# Minibinder variants against an archaeal aromatic-ring-hydroxylating dioxygenase

Target sequence: MIYSSKNMDGNHINDLIDVLLYEAEILDNHQYDKWIDMLTEDIEYKMPVRITREKEDKETDLELSKSQYHFIDNKESILMRVNRYKNEYAWSENPPSRTKHFITNVRIEKVNETESIVKSYVLFYRSRRDNAYPEIFAYERLDKFRYENNKWKLAKRNIIPENSVLPLMNLSNFL

Starting binder sequence: SEEEREERRKRLREIREENLEEFKRFLNDPDAELLKKYYPTPEQKEKAFQQHEAYMNEFFKDAL

Predicted structure:
């Protein structure tokens, strides 16, 4: 049992955990059409830049840039990125990168009957055929899920990186 | 420095322009099966571009 916000029943918590686990599986299996179907039409998907400061600066959450993002996507951007991935895979003789999303420290807060906030920690592992060493990237997600058409869909994902300079060669995979 | 801030703003504007050009290429990609599902008509493609351009303009207004 993960820790959850007060006043939530176990079925609600279990449903959202199942969604997070399903999402991780389909992303790791490169099933991007299925992932797109989990998104609301008004999805906001973003990762702000973590500012590196000199010795005198505070190192707090306030050091996340309010204006600089590694990416900020809407539904249109996500479709463009999925199409680009399919094209790169079709032209490459190499298989796709092997990924694992390890999801932990899940906390869920019910906002109302159709909206929930979900915070989680992710350890992202990526192995590339042409690289001897795997890429490992730790981050937090602050998610908003909305219940639509009898299922929970992702409406907002704010990804908080633990690095100012990302330990990834590219951002072709979804996080 | 002020020189560094202006160079950063210029780079951000270039990123915006590159993104919009990539989206145009996506909308005109004859092999993109996603377009059949989401933007099957020229009118829907034009609307999608306008929505995406508005989104990118809003995103970059605070970075400029």
């Amino acid at each position: 049992m993960i820790y959850s916000s007060k006043n939530m029943d176990g079925n609600h918590i279990n449903d959202l955990i199942d969604v997070l686990l399903y999402e991780a599986e389909i992303l790791d299996n490169h099933q991007y059409d299925k992932w797109i179907d989990m998104l609301t039409e008004d999805i906001e998907y973003k990762m702000p830049v973590r500012i590196t400061r000199e010795k005198e600066d505070k190192e707090t959450d306030l050091e996340l840039s309010k204006s600089q993002y590694h990416f900020i996507d809407n539904k249109e951007s996500i479709l463009m990125r999925v199409n680009r991935y399919k094209n790169e895979y079709a032209w490459s003789e190499n298989p796709p990168s092997r990924t694992k999303h390890f999801i932990t420290n899940v906390r869920i807060e019910k906002v109302n009957e159709t909206e929930s906030i979900v915070k989680s920690y992710v350890l992202f592992y990526r192995s590339r055929r042409d690289n001897a060493y795997p890429e490992i990237f730790a981050y937090e997600r602050l998610d908003k899920f909305r219940y639509e058409n009898n299922k929970w869909k992702l409406a907002k994902r704010n990804i908080i990186p633990e690095n100012s300079v990302l330990p990834l060669m590219n951002l072709s995979n979804f996080l | 420095s002020e020189e560094e801030r202006e160079e950063r703003r210029k780079r951000l504007r270039e990123i915006r322009e590159e993104n919009l050009e990539e989206f145009k290429r996506f909308l005109n990609d004859p092999d993109a099966e996603l377009l059949k599902k989401y933007y099957p008509t020229p009118e829907q493609k034009e609307k999608a571009f306008q929505q995406h351009e508005a989104y990118m303009n809003e995103f970059f207004k605070d970075a400029l």

All structures and outcomes below are computed predictions, and none was measured in an experiment.

## 1. Ala48→Lys

With Ala48→Lys, predicted binding suffered, and the starting design remained the incumbent. Ala48, in the binder's third helix, had only grazed target Glu76. Lysine might have complemented that acid, but the variant could not be placed reliably on the target, so no contacts explained the loss.

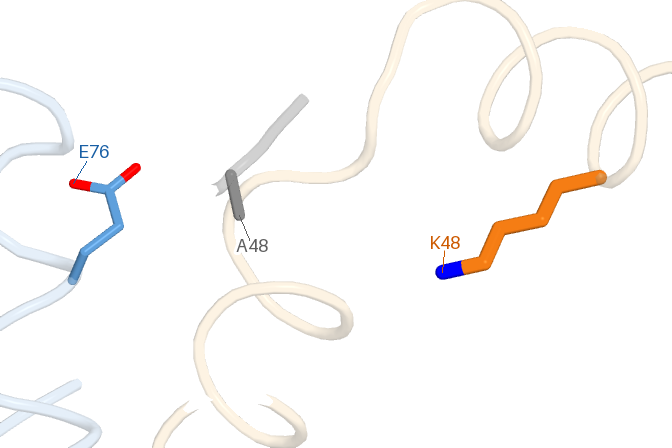
Ala48→Lys near target Glu76, with the variant laid onto the earlier pose (old side chain gray, new one orange, target residues blue). Here and below, any dashes link polar atoms that lie close in one sampled model; the text follows the consensus of the predictions, so the two can differ.

## 2. Ala48→Leu

Following Ala48→Leu, the binder was predicted to bind less tightly, and alanine stayed. Again no dependable pose emerged. Since a hydrophobic replacement also lost ground, the space beside target Glu76 may simply have been too small for either side chain.

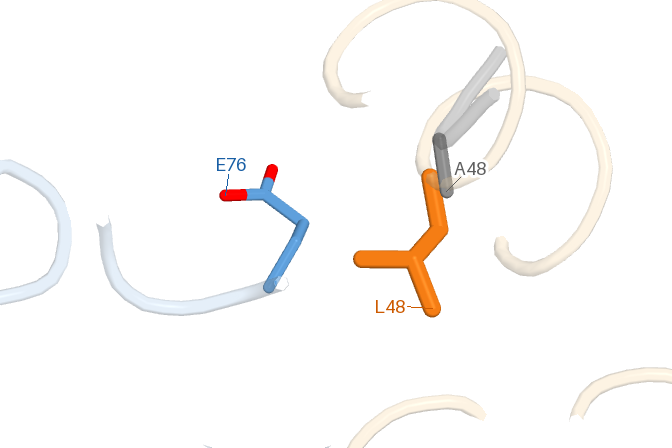
Ala48→Leu beside target Glu76.

## 3. Gln51→Lys

Given Gln51→Lys, the binder was expected to bind better, and this variant became the incumbent. The third-helix glutamine had scarcely reached target Glu76. Lysine packed against that residue, formed a salt bridge with it and hydrogen-bonded to the backbone of target Glu41. Binder Tyr39 also gained a hydrogen bond to Glu76. A long, positively charged side chain appeared to suit this acidic patch.

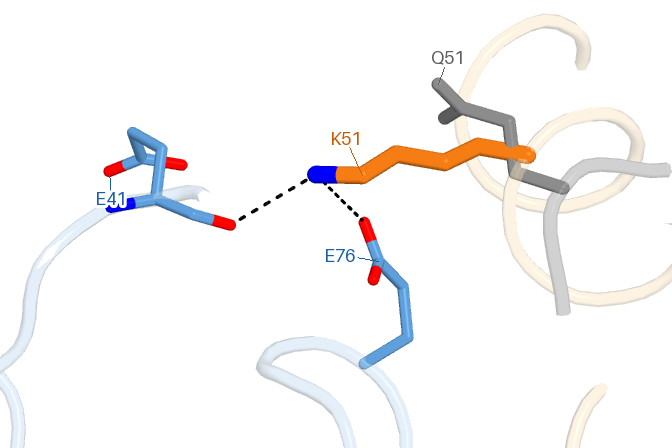
Gln51→Lys with target Glu41 and Glu76.

## 4. Ala48→Lys alongside Lys51

In models of the complex, the Ala48→Lys variant bound far less favorably than the new incumbent and was dropped. Alanine's marginal contact with target Glu76 gave way to an uncertain placement of the binder. Crowding or repulsion from binder Lys51, about a helical turn away, was plausible but could not be confirmed.

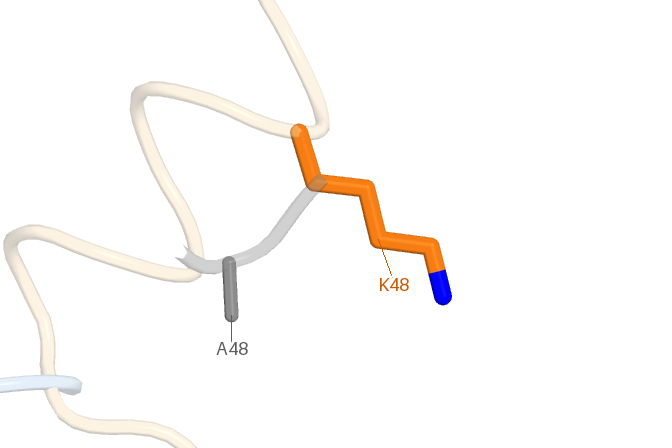
Ala48→Lys laid onto the earlier pose, with no target residue near enough to draw.

## 5. Phe23→Tyr

The main point about Phe23→Tyr was that it weakened the predicted interaction, so it was not kept. Either ring reached from the first helix to target Glu76 and Met80, and the added hydroxyl made no hydrogen bond to the target. Elsewhere, binder Leu34 picked up target Ile36, while binder Tyr39 lost its hydrogen bond to Glu76, which may have contributed to the decline.

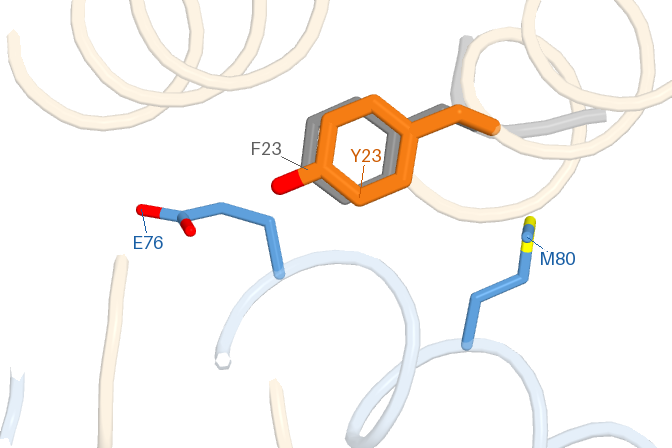
Phe23→Tyr with target Glu76 and Met80.

## 6. Glu22→Leu and His52→Tyr

With Glu22→Leu and His52→Tyr together, computed binding worsened, and the incumbent stood. Glu22, in the first helix, had rested on target Met80 and formed a salt bridge with target Arg84; leucine hardly reached either. In the third helix, tyrosine packed against target Glu76 and Ser77 as histidine had, but lacked its hydrogen bond to target Asn74. Either lost polar contact could have mattered.

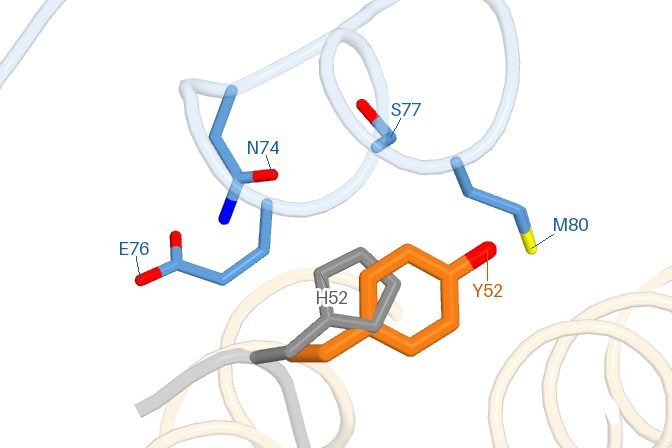
His52→Tyr with target Asn74, Glu76, Ser77 and Met80.

## 7. Tyr38→Leu

After Tyr38→Leu, the binder was predicted to hold the target far less tightly, and tyrosine was retained. From the second helix, its ring had covered target Ile36 and Leu79, and it had hydrogen-bonded to target Asp37. The variant had no trustworthy pose, so the importance of tyrosine's reach and hydroxyl could only be inferred.

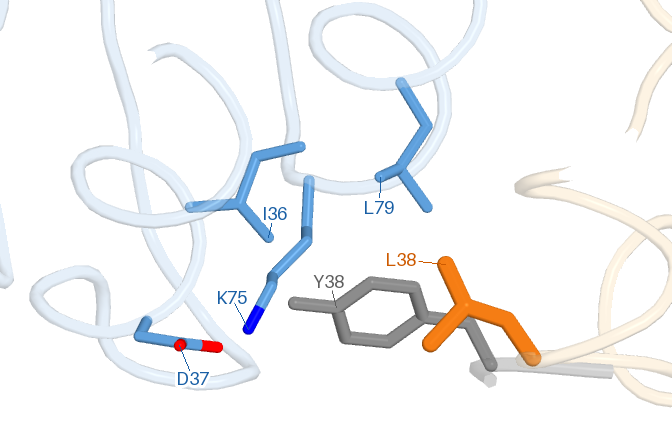
Tyr38→Leu with target Ile36, Asp37, Lys75 and Leu79.

## 8. Phe23→Ile

Once given Phe23→Ile, the binder was expected to bind better, and the mutation was carried forward. Isoleucine preserved the contacts with target Glu76 and Met80 and added Ser77. Binder Tyr39 and Ala48 settled against target Glu76, and binder Tyr55 against target Glu44, although binder Asp29 lost its hydrogen bond to target Asn83. The smaller, branched side chain may have allowed a closer fit than phenylalanine or tyrosine.

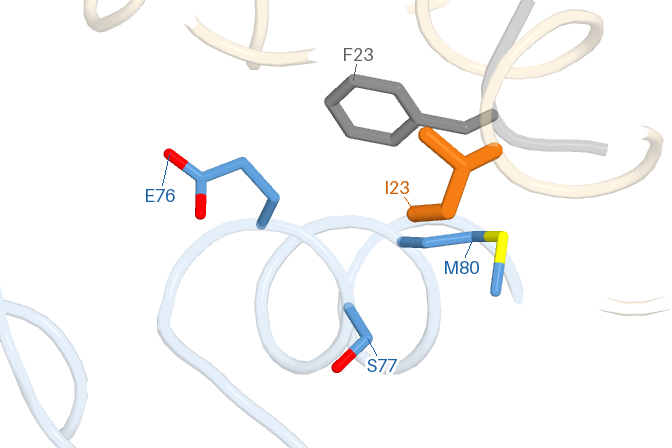
Phe23→Ile with target Glu76, Ser77 and Met80.

## 9. Leu34→Ile and His52→Tyr

In the modelled complex, the variant combining Leu34→Ile and His52→Tyr bound more favorably than the incumbent and replaced it. In the second helix, Ile34 kept leucine's contacts with target Val82 and Asn83 and also reached Leu79. Binder Tyr52 still lay against target Asn74, without histidine's hydrogen bond, and exchanged target Glu76 for Ser77. Binder Phe60 met target Ile72, while binder Lys37 and Tyr38 lost their polar links to target Asp37.

Added hydrophobic packing may have outweighed those losses. His52→Tyr had also appeared in a losing pair, and neither mutation was tested alone, so the credit could not be divided.

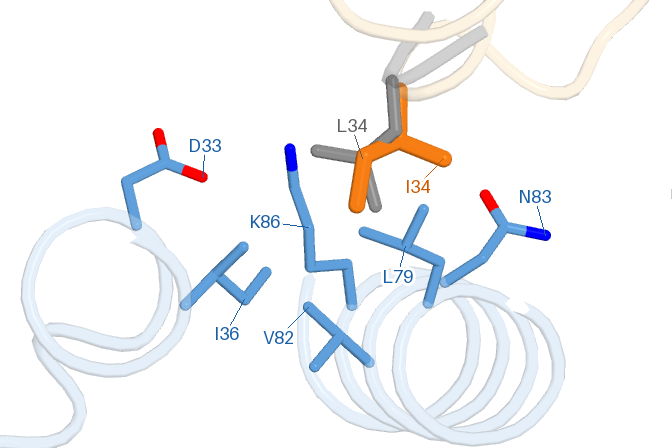
Leu34→Ile with target Asp33, Ile36, Leu79, Val82, Asn83 and Lys86.

## 10. Ala48→Arg

What mattered about Ala48→Arg was that it greatly weakened the predicted interaction, leaving the incumbent in place. Alanine by now sat against target Glu76, whereas the arginine variant could not be positioned with confidence. As with lysine and leucine, a lack of room seemed the likeliest cause.

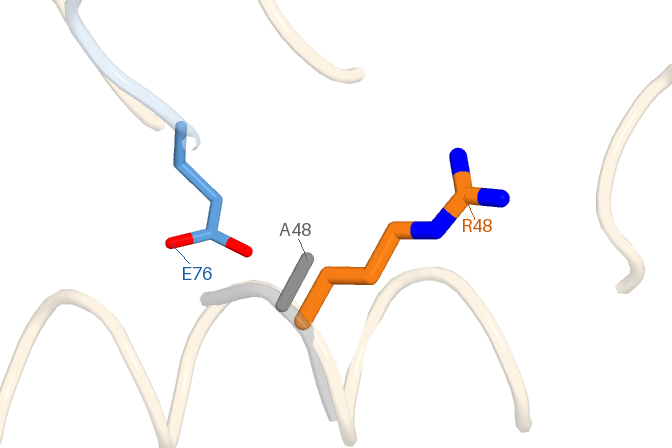
Ala48→Arg near target Glu76, with the variant laid onto the earlier pose.

## 11. Tyr55→Phe

As for Tyr55→Phe, predicted binding was about the same, and the incumbent kept its tyrosine. Both rings, on the third helix, lay against target Glu44, Asp73 and Asn74. Phenylalanine gave up the hydrogen bond to the Asp73 backbone but added contact with target Ile72, suggesting that the ring mattered more than the hydroxyl.

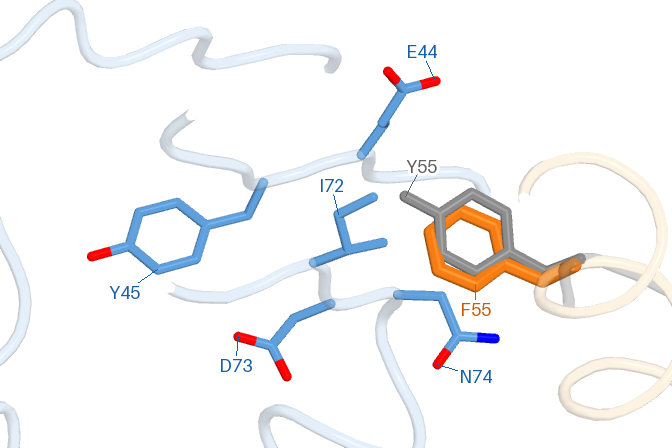
Tyr55→Phe with target Glu44, Tyr45, Ile72, Asp73 and Asn74.

## 12. Tyr55→Arg

Following Tyr55→Arg, the binder was computed to bind far less tightly, and the variant was set aside. Arginine replaced the ring's contacts with a hydrogen bond to the backbone of target Asp42. Binder Lys51, Tyr52 and Met56 lost packing against target Glu76, Ser77 and Ile72, respectively. Restored polar links to target Asp37 and a Tyr52 contact with Glu76 did not compensate. Despite its acidic residues, this surface seemed to prefer an aromatic ring to a positive charge.

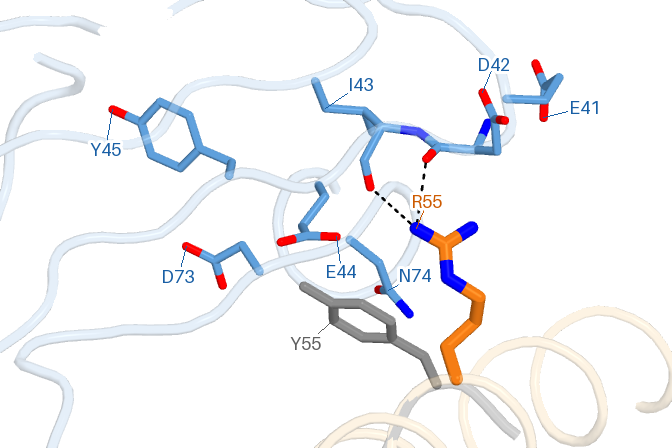
Tyr55→Arg with target residues including Asp42, Glu44, Asp73 and Asn74.

## 13. Ile34→Ala

Given Ile34→Ala, the binder was expected to bind much worse, so isoleucine stayed. It had spanned target Leu79, Val82 and Asn83, while alanine merely brushed Leu79. A methyl group was probably too short to cover this largely hydrophobic stretch of target helix.

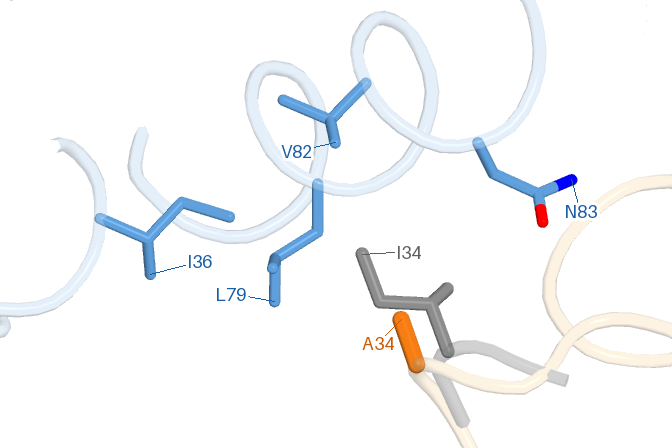
Ile34→Ala with target Ile36, Leu79, Val82 and Asn83.

## 14. Phe59→Leu

Modelled with the target, the Phe59→Leu variant bound far less favorably than the incumbent and was discarded. Late in the third helix, phenylalanine had contacted target Tyr69 and Ile72; leucine kept only Ile72. Binder Met56 and Phe60 also came away from Ile72, though binder Tyr55 reached it. The larger ring may have both bridged to Tyr69 and supported the neighboring packing.

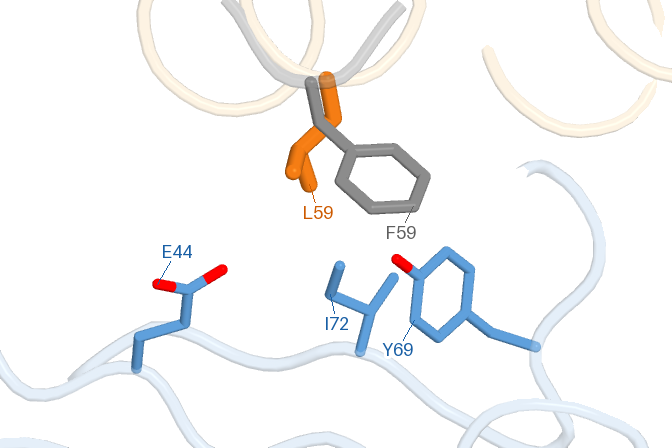
Phe59→Leu with target Glu44, Tyr69 and Ile72.

## 15. Ile23→Phe and Ala32→Asn

The upshot of Ile23→Phe with Ala32→Asn was a much weaker predicted interaction, and neither was kept. Binder Phe23 retained target Glu76 and Met80 but lost Ser77. In a binder loop, Asn32 hydrogen-bonded to target Asn83, which alanine had only skimmed. The polar links to target Asp37 returned and binder Tyr52 reached Glu76, but binder Phe26, Ile34 and Tyr39 lost packing against target Leu79, Val82 and Glu76, respectively. Undoing the favorable mutation of variant 8 probably contributed, though the share due to Asn32 was unknown.

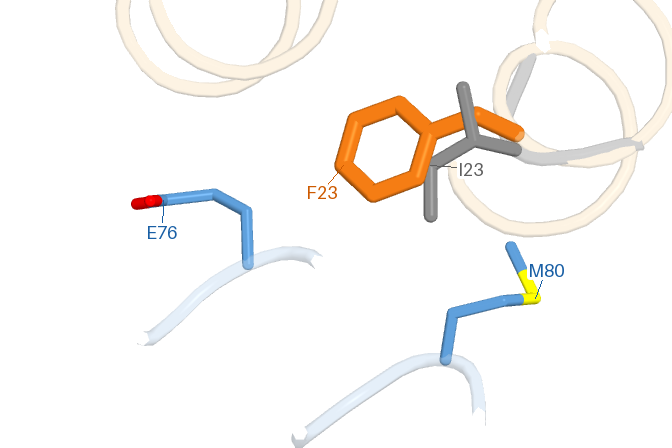
Ile23→Phe with target Glu76 and Met80, the old binder laid onto the new pose.

## 16. Glu22→Met and Met56→Leu

With Glu22→Met and Met56→Leu, predicted binding suffered, and the incumbent held. Binder Met22 stayed against target Met80 but could not form the salt bridge to target Arg84. In the third helix, Leu56 contacted target Ile72 as methionine had. The missing salt bridge was a plausible cause, as in variant 6, but Glu22 was never mutated alone.

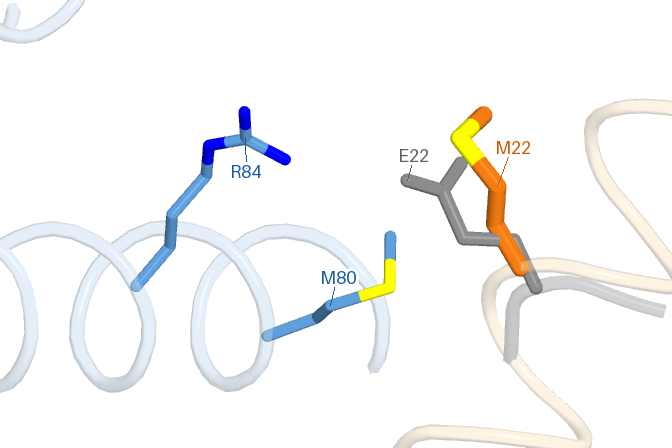
Glu22→Met with target Met80 and Arg84.

## The final design and what the target favored

The best design was variant 9, which carried Phe23→Ile, Leu34→Ile, Gln51→Lys and His52→Tyr. It was predicted to bind far better than the start, with a confidently modelled interface.

Final binder sequence: SEEEREERRKRLREIREENLEEIKRFLNDPDAEILKKYYPTPEQKEKAFQKYEAYMNEFFKDAL

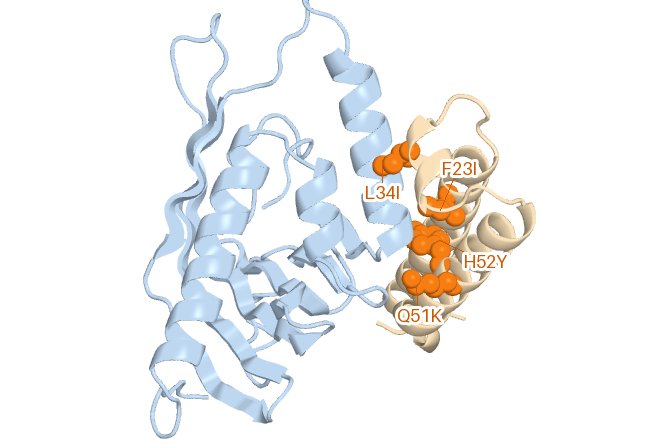
The final complex, with the target pale blue, the binder pale orange and side chains that differ from the start as orange spheres.

The predictions favored hydrophobic cover along the target helix from Glu76 to Asn83. On the binder, that meant isoleucine over an aromatic ring at 23, a substantial aliphatic side chain at 34 and tyrosine at 38, supported by the unvaried Phe26 and Tyr39. Around target Glu76, they favored lysine at binder position 51 and a small alanine at 48. Near target Tyr69 to Asn74, they favored either tyrosine or phenylalanine at binder position 55 and phenylalanine at 59, with binder Tyr52, Met56 and Phe60 completing the packing. More tentatively, they favored keeping binder Glu22 paired with target Arg84.

They disfavored bulk at binder position 48, alanine at 34, leucine at 38 or 59 and arginine at 55. An acidic neighbor on the target was not in itself a reason to add a positive charge.